Side-chain changes in a minibinder against an enoyl-CoA hydratase/isomerase family protein

The starting design was a helical minibinder of 65 residues, set against an enoyl-CoA hydratase/isomerase family protein from Actinomycetota. Every structure and binding outcome described here was computed rather than measured.

Target sequence: MPLVRTEDRGAVRHVVMNRPEKRNALSDELVTGLGEAFEAAAAEDSVRVLVLRGEGPMFSSGMDLSELKALSENPSPLRAFRRPLLGVYNLLEEMTKPTIAQIHGACLGGAMELALAADLRVMAEDSMAGIMEVRVGLIPDLGGCSRLPAVVGVGRAKELIMTGRPIDAREAHRIGFANRIGGEETVEALCDELLSCAPQAVGLAKRVIDAAAKPALALTLEQEVTAQEQLAASADFAEGARAFLDKRPPEFAGR

Starting binder sequence: MTLREYFRRNPGIRRVFAKILRAAAEDGSEDVFDEFLELLAYLPGVERDEEEIREVFEELLREDD

Folding the sequences together gives this model.
């Protein structure tokens, strides 16, 4: 079975993360598959809307544990690893077609960052999102620091990122992370609303809105990777990663 | 704070944990408890009392919410 499936429901293409036995952890192979699916959806004239979702009990756990362990043992290749992943996330934001993240279960770490790269988020009633990177000594470096402020405001973005605490669907909707709360019927209704609109106008409006809200996005995405290179080499990340893998609380020293 | 107190204050998060863990158990996953421990890492300020954690784990797997 492919790690990324696609299915069309009329003019709506669903791109489905299909690694449920690993909680849809965002391995290089899965993210490469997402990039191929996003490019294909962007190029296909019959596709008007993209829906990103996950197979199994949750949207995605984000971090692959093998990748956390590898980074803690050798941080040197971080920038080389991040560049192609950022490219895939940027495809989702930059395509002219509207994109919806359909979130169920948990949407964590890099998965929450991927959902932020989509235009709209629909969260199932019993779902949650969280960016916990600071609690292992890292930051969200796939656009969390760059994209979250425009969605929920600077103060809420700082609280969520600086504490790493999760939000449930009710809070996510209240603060603006989730446009709507619901499941398949809610996503279908949102798609119908988009399909009733002029596609060129929708795509151009999306581009103007993103430029107005995130004029320095390329710069801040680079700042995220630079900060992460420093943090990945820190003693606190080594302790944070070890504590996480050992399932115990970390003891941070500030270095 | 204790895990029980955290879930009492955050019932939406508790329901997400329960739903994820029950689905993993129904799929025959051998490491459902390890999945719980990984999810617990997302809960700030929660004390890691092993006996309480195991008790709460069993409660989350029961079918009554």

The binder's second helix laid I13, V16, F17 and I20 across a target surface that included M58, G105, M128 and P166. Its third helix met target R23, L108, M132, F244 and K247, and the following loop reached target R135, R165 and P249. Each variant was made from the best design so far, called the parent, and compared with it. Changes were carried forward only when a variant became the new parent.

1. The interface after Y6Q/D34W/L43N/P44D was predicted to be far less stable. In the parent, binder D34 lay against target K247, L43 made a backbone hydrogen bond to target R135, and P44 rested on target R165. The variant could not be placed reliably on the target, so no new contacts were available to explain the loss.

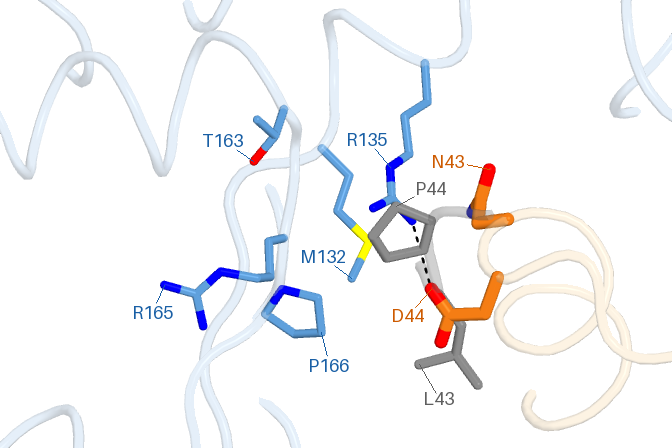
Binder changes P44D and L43N near target R135 and R165, with old side chains in gray, new ones in orange and target residues in blue. Each close-up shows one of several predicted models, with close polar atoms joined by dashes; only those that persist from model to model count as bonds in the text.

2. The K19E/E35F/A41E/L43Y variant showed much poorer predicted binding. Binder E19 brought a negative charge close to target D126, and Y43 lay on target P166 without the backbone hydrogen bond that L43 had made to target R135. Binder I13 also lost its hold on target M128, P166 and D168. Charge repulsion and lost packing may both have contributed.

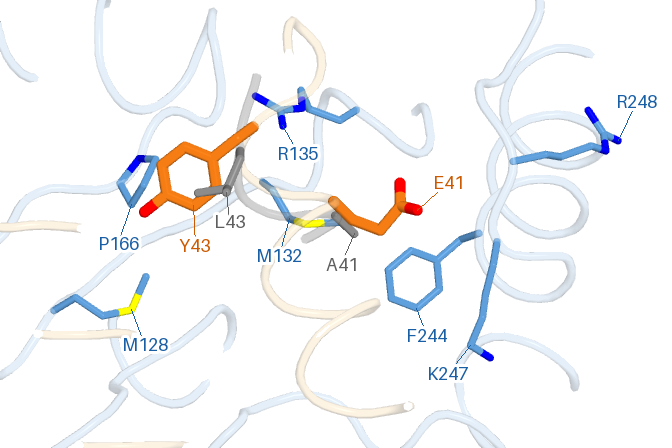
Binder changes A41E and L43Y, with target M132, R135, P166 and F244.

3. With I13V/D34E/E38V/R48K, predicted affinity worsened. The shorter binder V13 only grazed target M128 and D168, V38 could not keep the salt bridge to target R23, and K48 left target P249. A new salt bridge from binder E34 to target K247 apparently did not make up for these losses.

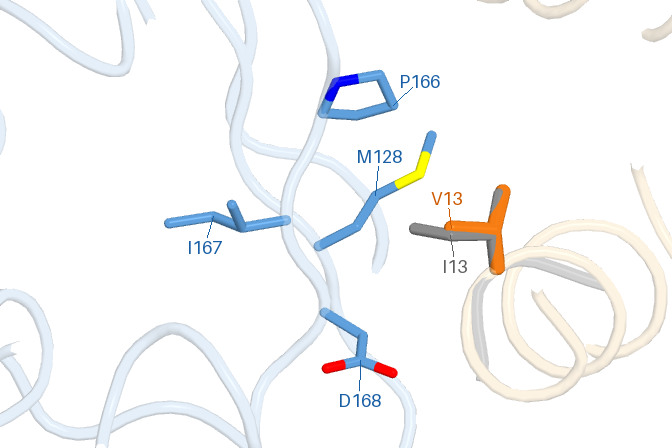
Binder change I13V beside target M128, P166, I167 and D168.

4. The I13T/F17S/I20F/L37N variant's computed affinity decreased sharply. The parent's I13, F17 and I20 had covered the target patch around M128 and G105, while its L37 leaned on target K247. No dependable pose emerged for the variant. Replacing so much hydrophobic surface with polar groups was a likely cause, though no single change could be blamed.

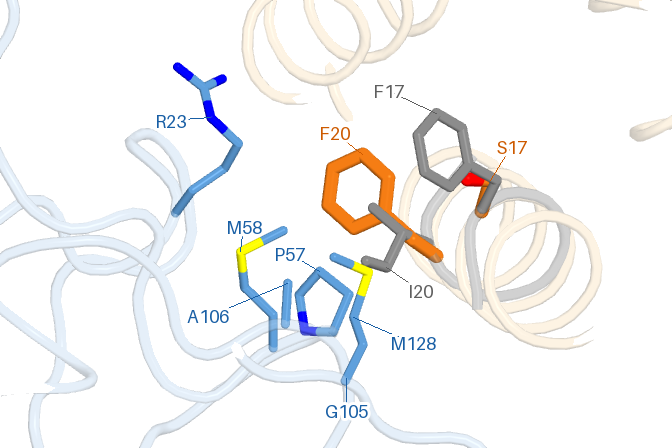
Binder changes I20F and F17S, with target M58, G105, A106 and M128.

5. The R15K variant was predicted to bind about as tightly as the parent. Binder lysine stayed against target D126 but lacked the salt bridge that arginine had formed, suggesting that this charge pair contributed little.

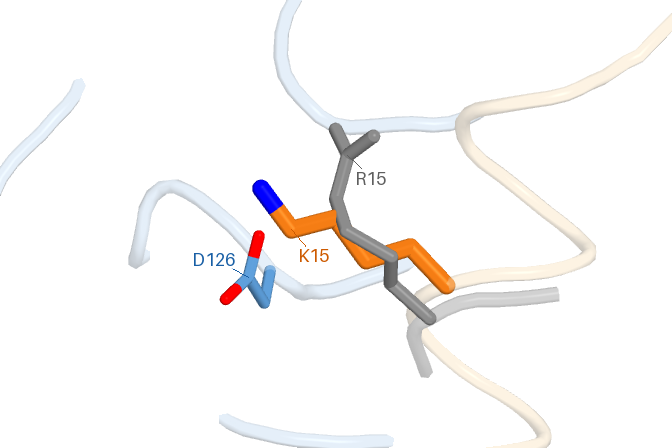
Binder change R15K next to target D126.

6. After K19Y, the modelled interface was plausibly as stable as before. Binder K19 had only brushed target D126, whereas tyrosine settled against target G105. The added contact brought no evident benefit, and the starting design remained the parent.

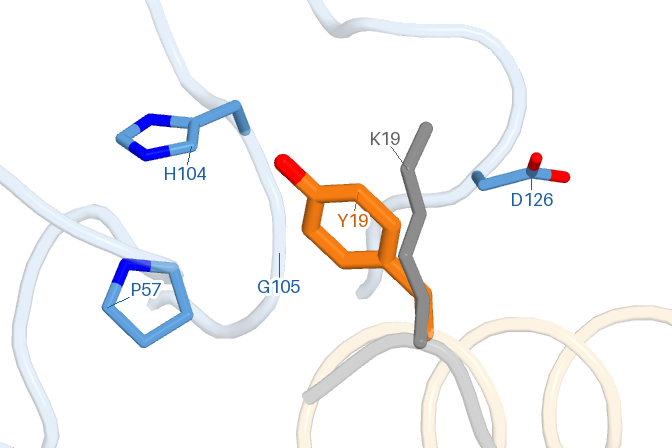
Binder change K19Y among target P57, H104, G105 and D126.

7. The I13M/K19N/Y42D/R48F variant showed poorer predicted binding. Binder M13 and F48 kept the partners of the residues they replaced, but D42 retained only target M132, where tyrosine had also reached target L108. A short, charged side chain probably suited this hydrophobic patch badly. However, binder V16 and I20 also lost contact with target G105 and M58, respectively, so the cause was not isolated.

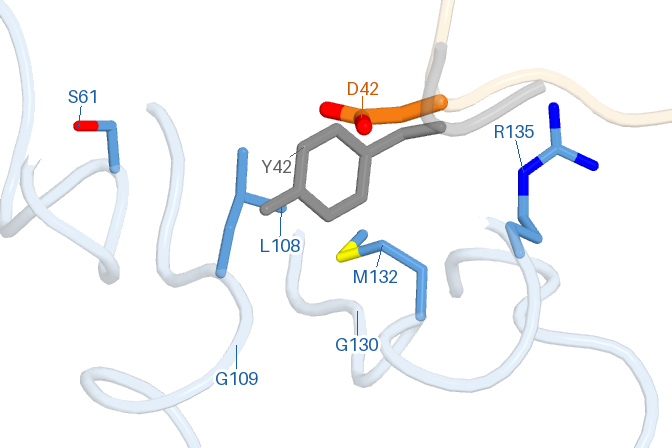
Binder change Y42D, with target L108, M132 and R135.

8. With V16A, predicted affinity improved. Binder valine had touched target G105, D126, S127 and M128, while alanine kept only S127 and M128. Elsewhere, binder I13 reached target I167 and binder Y42 gained a backbone hydrogen bond to target R135, although binder I20 left target M58. The smaller side chain may have let the helix seat more comfortably. This variant became the parent.

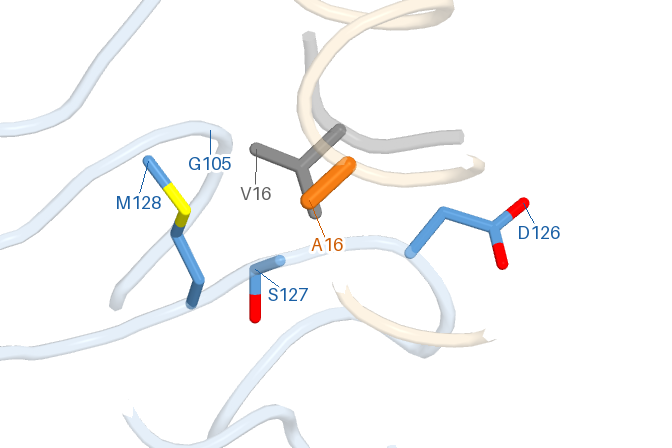
Binder change V16A facing target G105, D126, S127 and M128.

9. The A16L variant's computed affinity decreased greatly. Leucine added contacts with target G105 and A106, and salt bridges appeared elsewhere. Yet binder I13 lost target I167 and D168, and binder I20 lost target G105. Together with the preference for alanine over valine, this suggested that bulk at position 16 gained contacts at its neighbours' expense.

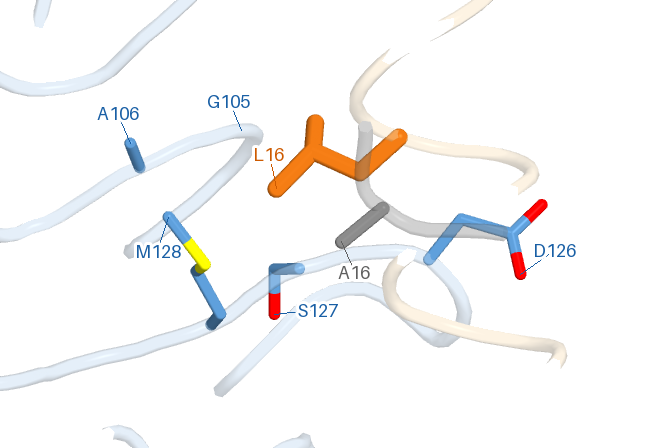
Binder change A16L, with target G105, A106, S127 and M128.

10. The Y42W variant was expected to bind about as tightly as the parent. Binder tryptophan kept the contact with target M132 and the backbone hydrogen bond to target R135, giving up target L108 while reaching V136 and F244. The site seemed to accept either aromatic side chain, and tyrosine was retained.

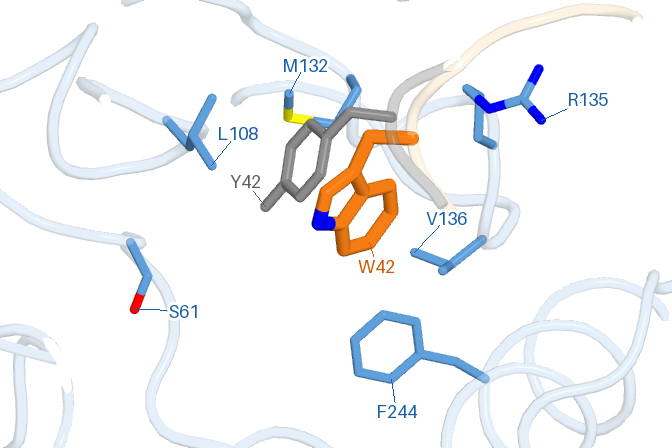
Binder change Y42W among target L108, M132, R135, V136 and F244.

11. The interface after F17I/I20N/E38W/L39I was predicted to be much less stable. Binder I17 and N20 only skimmed the target surface at M128, G105 and A106, which their predecessors had covered. Binder W38 exchanged a salt bridge with target R23 for contact with target F244, and binder L37 left target K247. Looser hydrophobic packing along the second helix was one plausible cause.

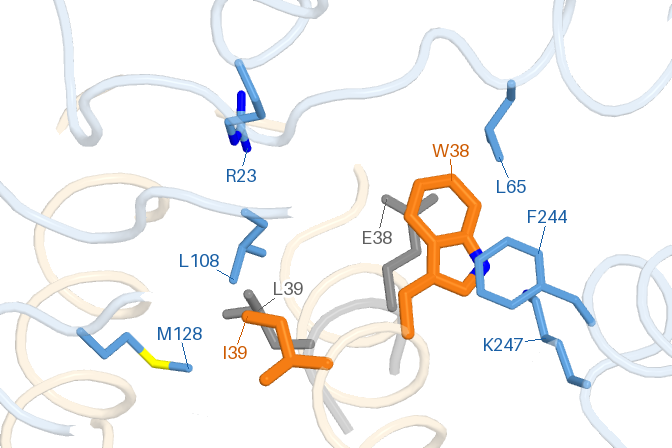
Binder changes E38W and L39I, with target R23, L108, M128 and F244.

12. The Y6F/I20A/A24R/E38D variant showed far poorer predicted binding. Binder A20 no longer reached target G105 and A106, and binder Y42 lost its backbone hydrogen bond to target R135. Binder R24 gained a hydrogen bond to the backbone of target P20, and D38 paired with target R23 and K247. These polar contacts, which must compete with water, apparently could not offset the losses.

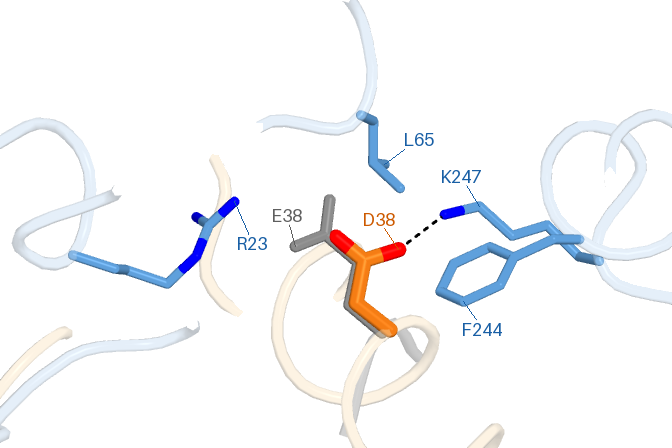
Binder change E38D near target R23, F244 and K247.

13. With A18G/A24Y/E35D/E38F, predicted affinity improved. Binder Y24 covered target M58 as well as P57, which alanine had already touched. Binder F38 gave up the glutamate's salt bridge and lay against target R23, S61 and F244, while binder D35 and D34 took over pairing with R23. Binder G18 made no lasting contact. The combination plausibly added aromatic packing while keeping the target arginine's charge balanced, though no change was tested alone. All four were carried into the new parent.

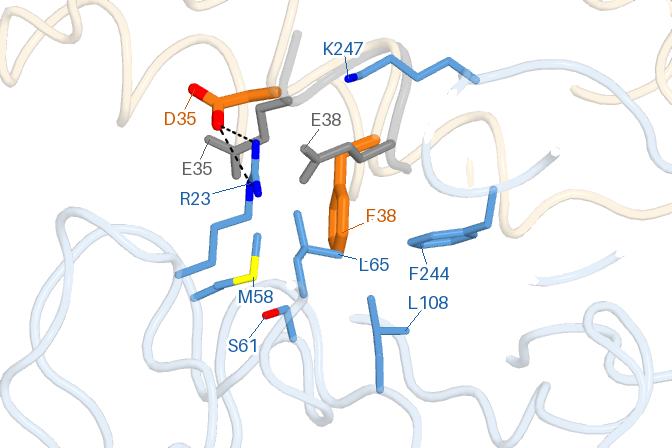
Binder changes E38F and E35D, with target R23, S61 and F244.

14. The D34E variant's computed affinity was essentially maintained. Binder D34 had formed salt bridges with target R23 and K247, and the longer glutamate kept only K247. Binder D35 may have been a sufficient partner for the arginine. The change was not kept.

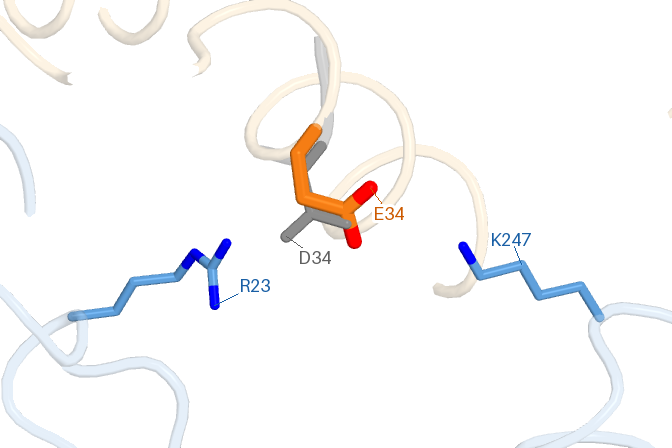
Binder change D34E beside target R23 and K247.

15. The Y6F/A41W/Y42I/L43D variant was predicted to bind less tightly than the parent. Binder W41 spread over target V136, F244 and nearby residues, I42 made a backbone hydrogen bond to target R135, and D43 formed a salt bridge with it. However, the backbone bonds from binder positions 41 and 43 to that arginine disappeared, as did binder P44's contact with target R165 and R48's hydrogen bond to target K247. The original geometry around the loop may have mattered more than the added surface.

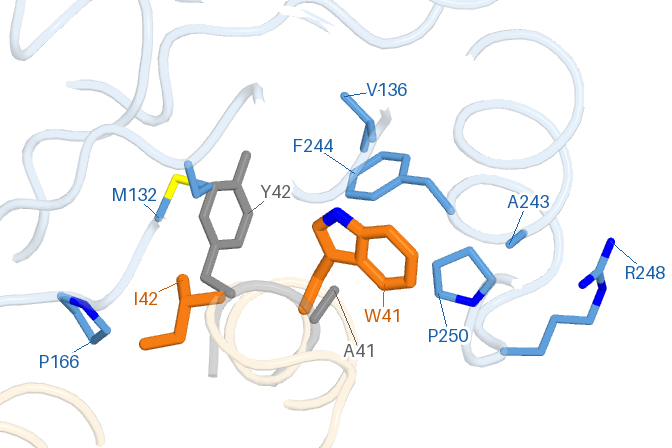
Binder changes Y42I and A41W, with target M132, V136, P166 and F244.

16. After P44W, the modelled interface was plausibly less stable. Binder proline had rested on target R135 and R165, whereas tryptophan lay on target M128 and P166, and the binder shifted. Binder D35 switched from target R23 to K247, and binder F38 lost target R23 and S61. Because this change stood alone, it suggested that the compact, rigid proline helped position the third helix as well as the loop.

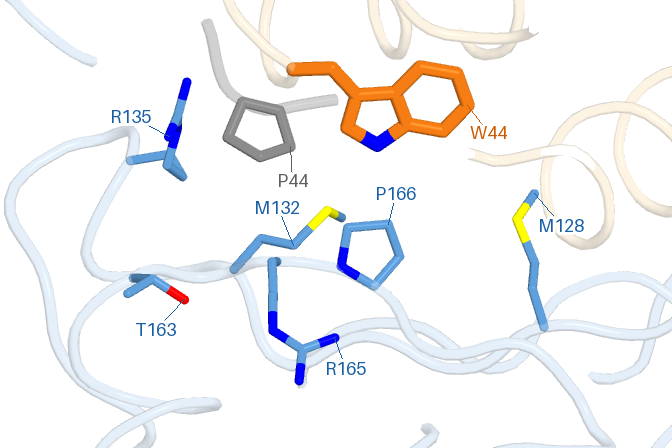
Binder change P44W among target M128, R135, R165 and P166.

17. The D34N/L39K/L43V/P44R variant's predicted affinity decreased steeply. Neutral binder N34 lost the salt bridges to target R23 and K247, while binder V43 and R44 made only glancing contact with target R135. The binder moved, separating its F17 from target M128 and its F38 from target R23. Placing positive charges near the target's hydrophobic L108 and basic R135 may have contributed.

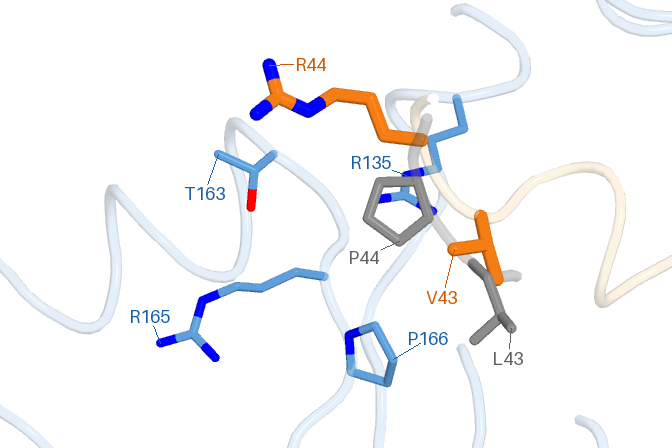
Binder changes P44R and L43V, with target R135, T163, R165 and P166.

The best design was variant 13, which carried V16A/A18G/A24Y/E35D/E38F relative to the start. It was predicted to bind far better than the starting design, and its interface was modelled with confidence.

Final binder sequence: MTLREYFRRNPGIRRAFGKILRAYAEDGSEDVFDDFLFLLAYLPGVERDEEEIREVFEELLREDD

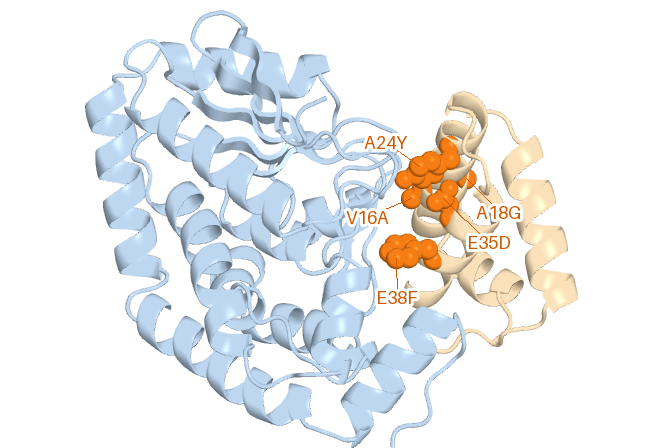
The whole final complex, with the target in pale blue, the binder in pale orange and side chains that differ from the start as orange spheres.

On the binder's second helix, the predictions favor hydrophobic I13, F17 and I20 against the target surface formed by M128, P166, G105 and A106, with a small alanine at position 16. They also favor, as a combination, aromatic binder Y24 over target P57 and M58, binder F38 against target R23, S61 and F244, and acidic binder residues 34 and 35 near target R23 and K247. Binder position 42 accepts tyrosine or tryptophan beside target M132. Around it, the favored arrangement keeps the backbone hydrogen bonds from binder A41 and L43 to target R135, and proline at position 44. Binder positions 15 and 19 allow some latitude.

The clearest things to avoid are bulky replacements at binder positions 16 and 44. Variants with several changes also argue, less directly, against shrinking the hydrophobic anchors, making them polar, or placing like charges near target D126 and R135. Extra contacts alone did not ensure better predicted binding, particularly when existing ones were lost in exchange.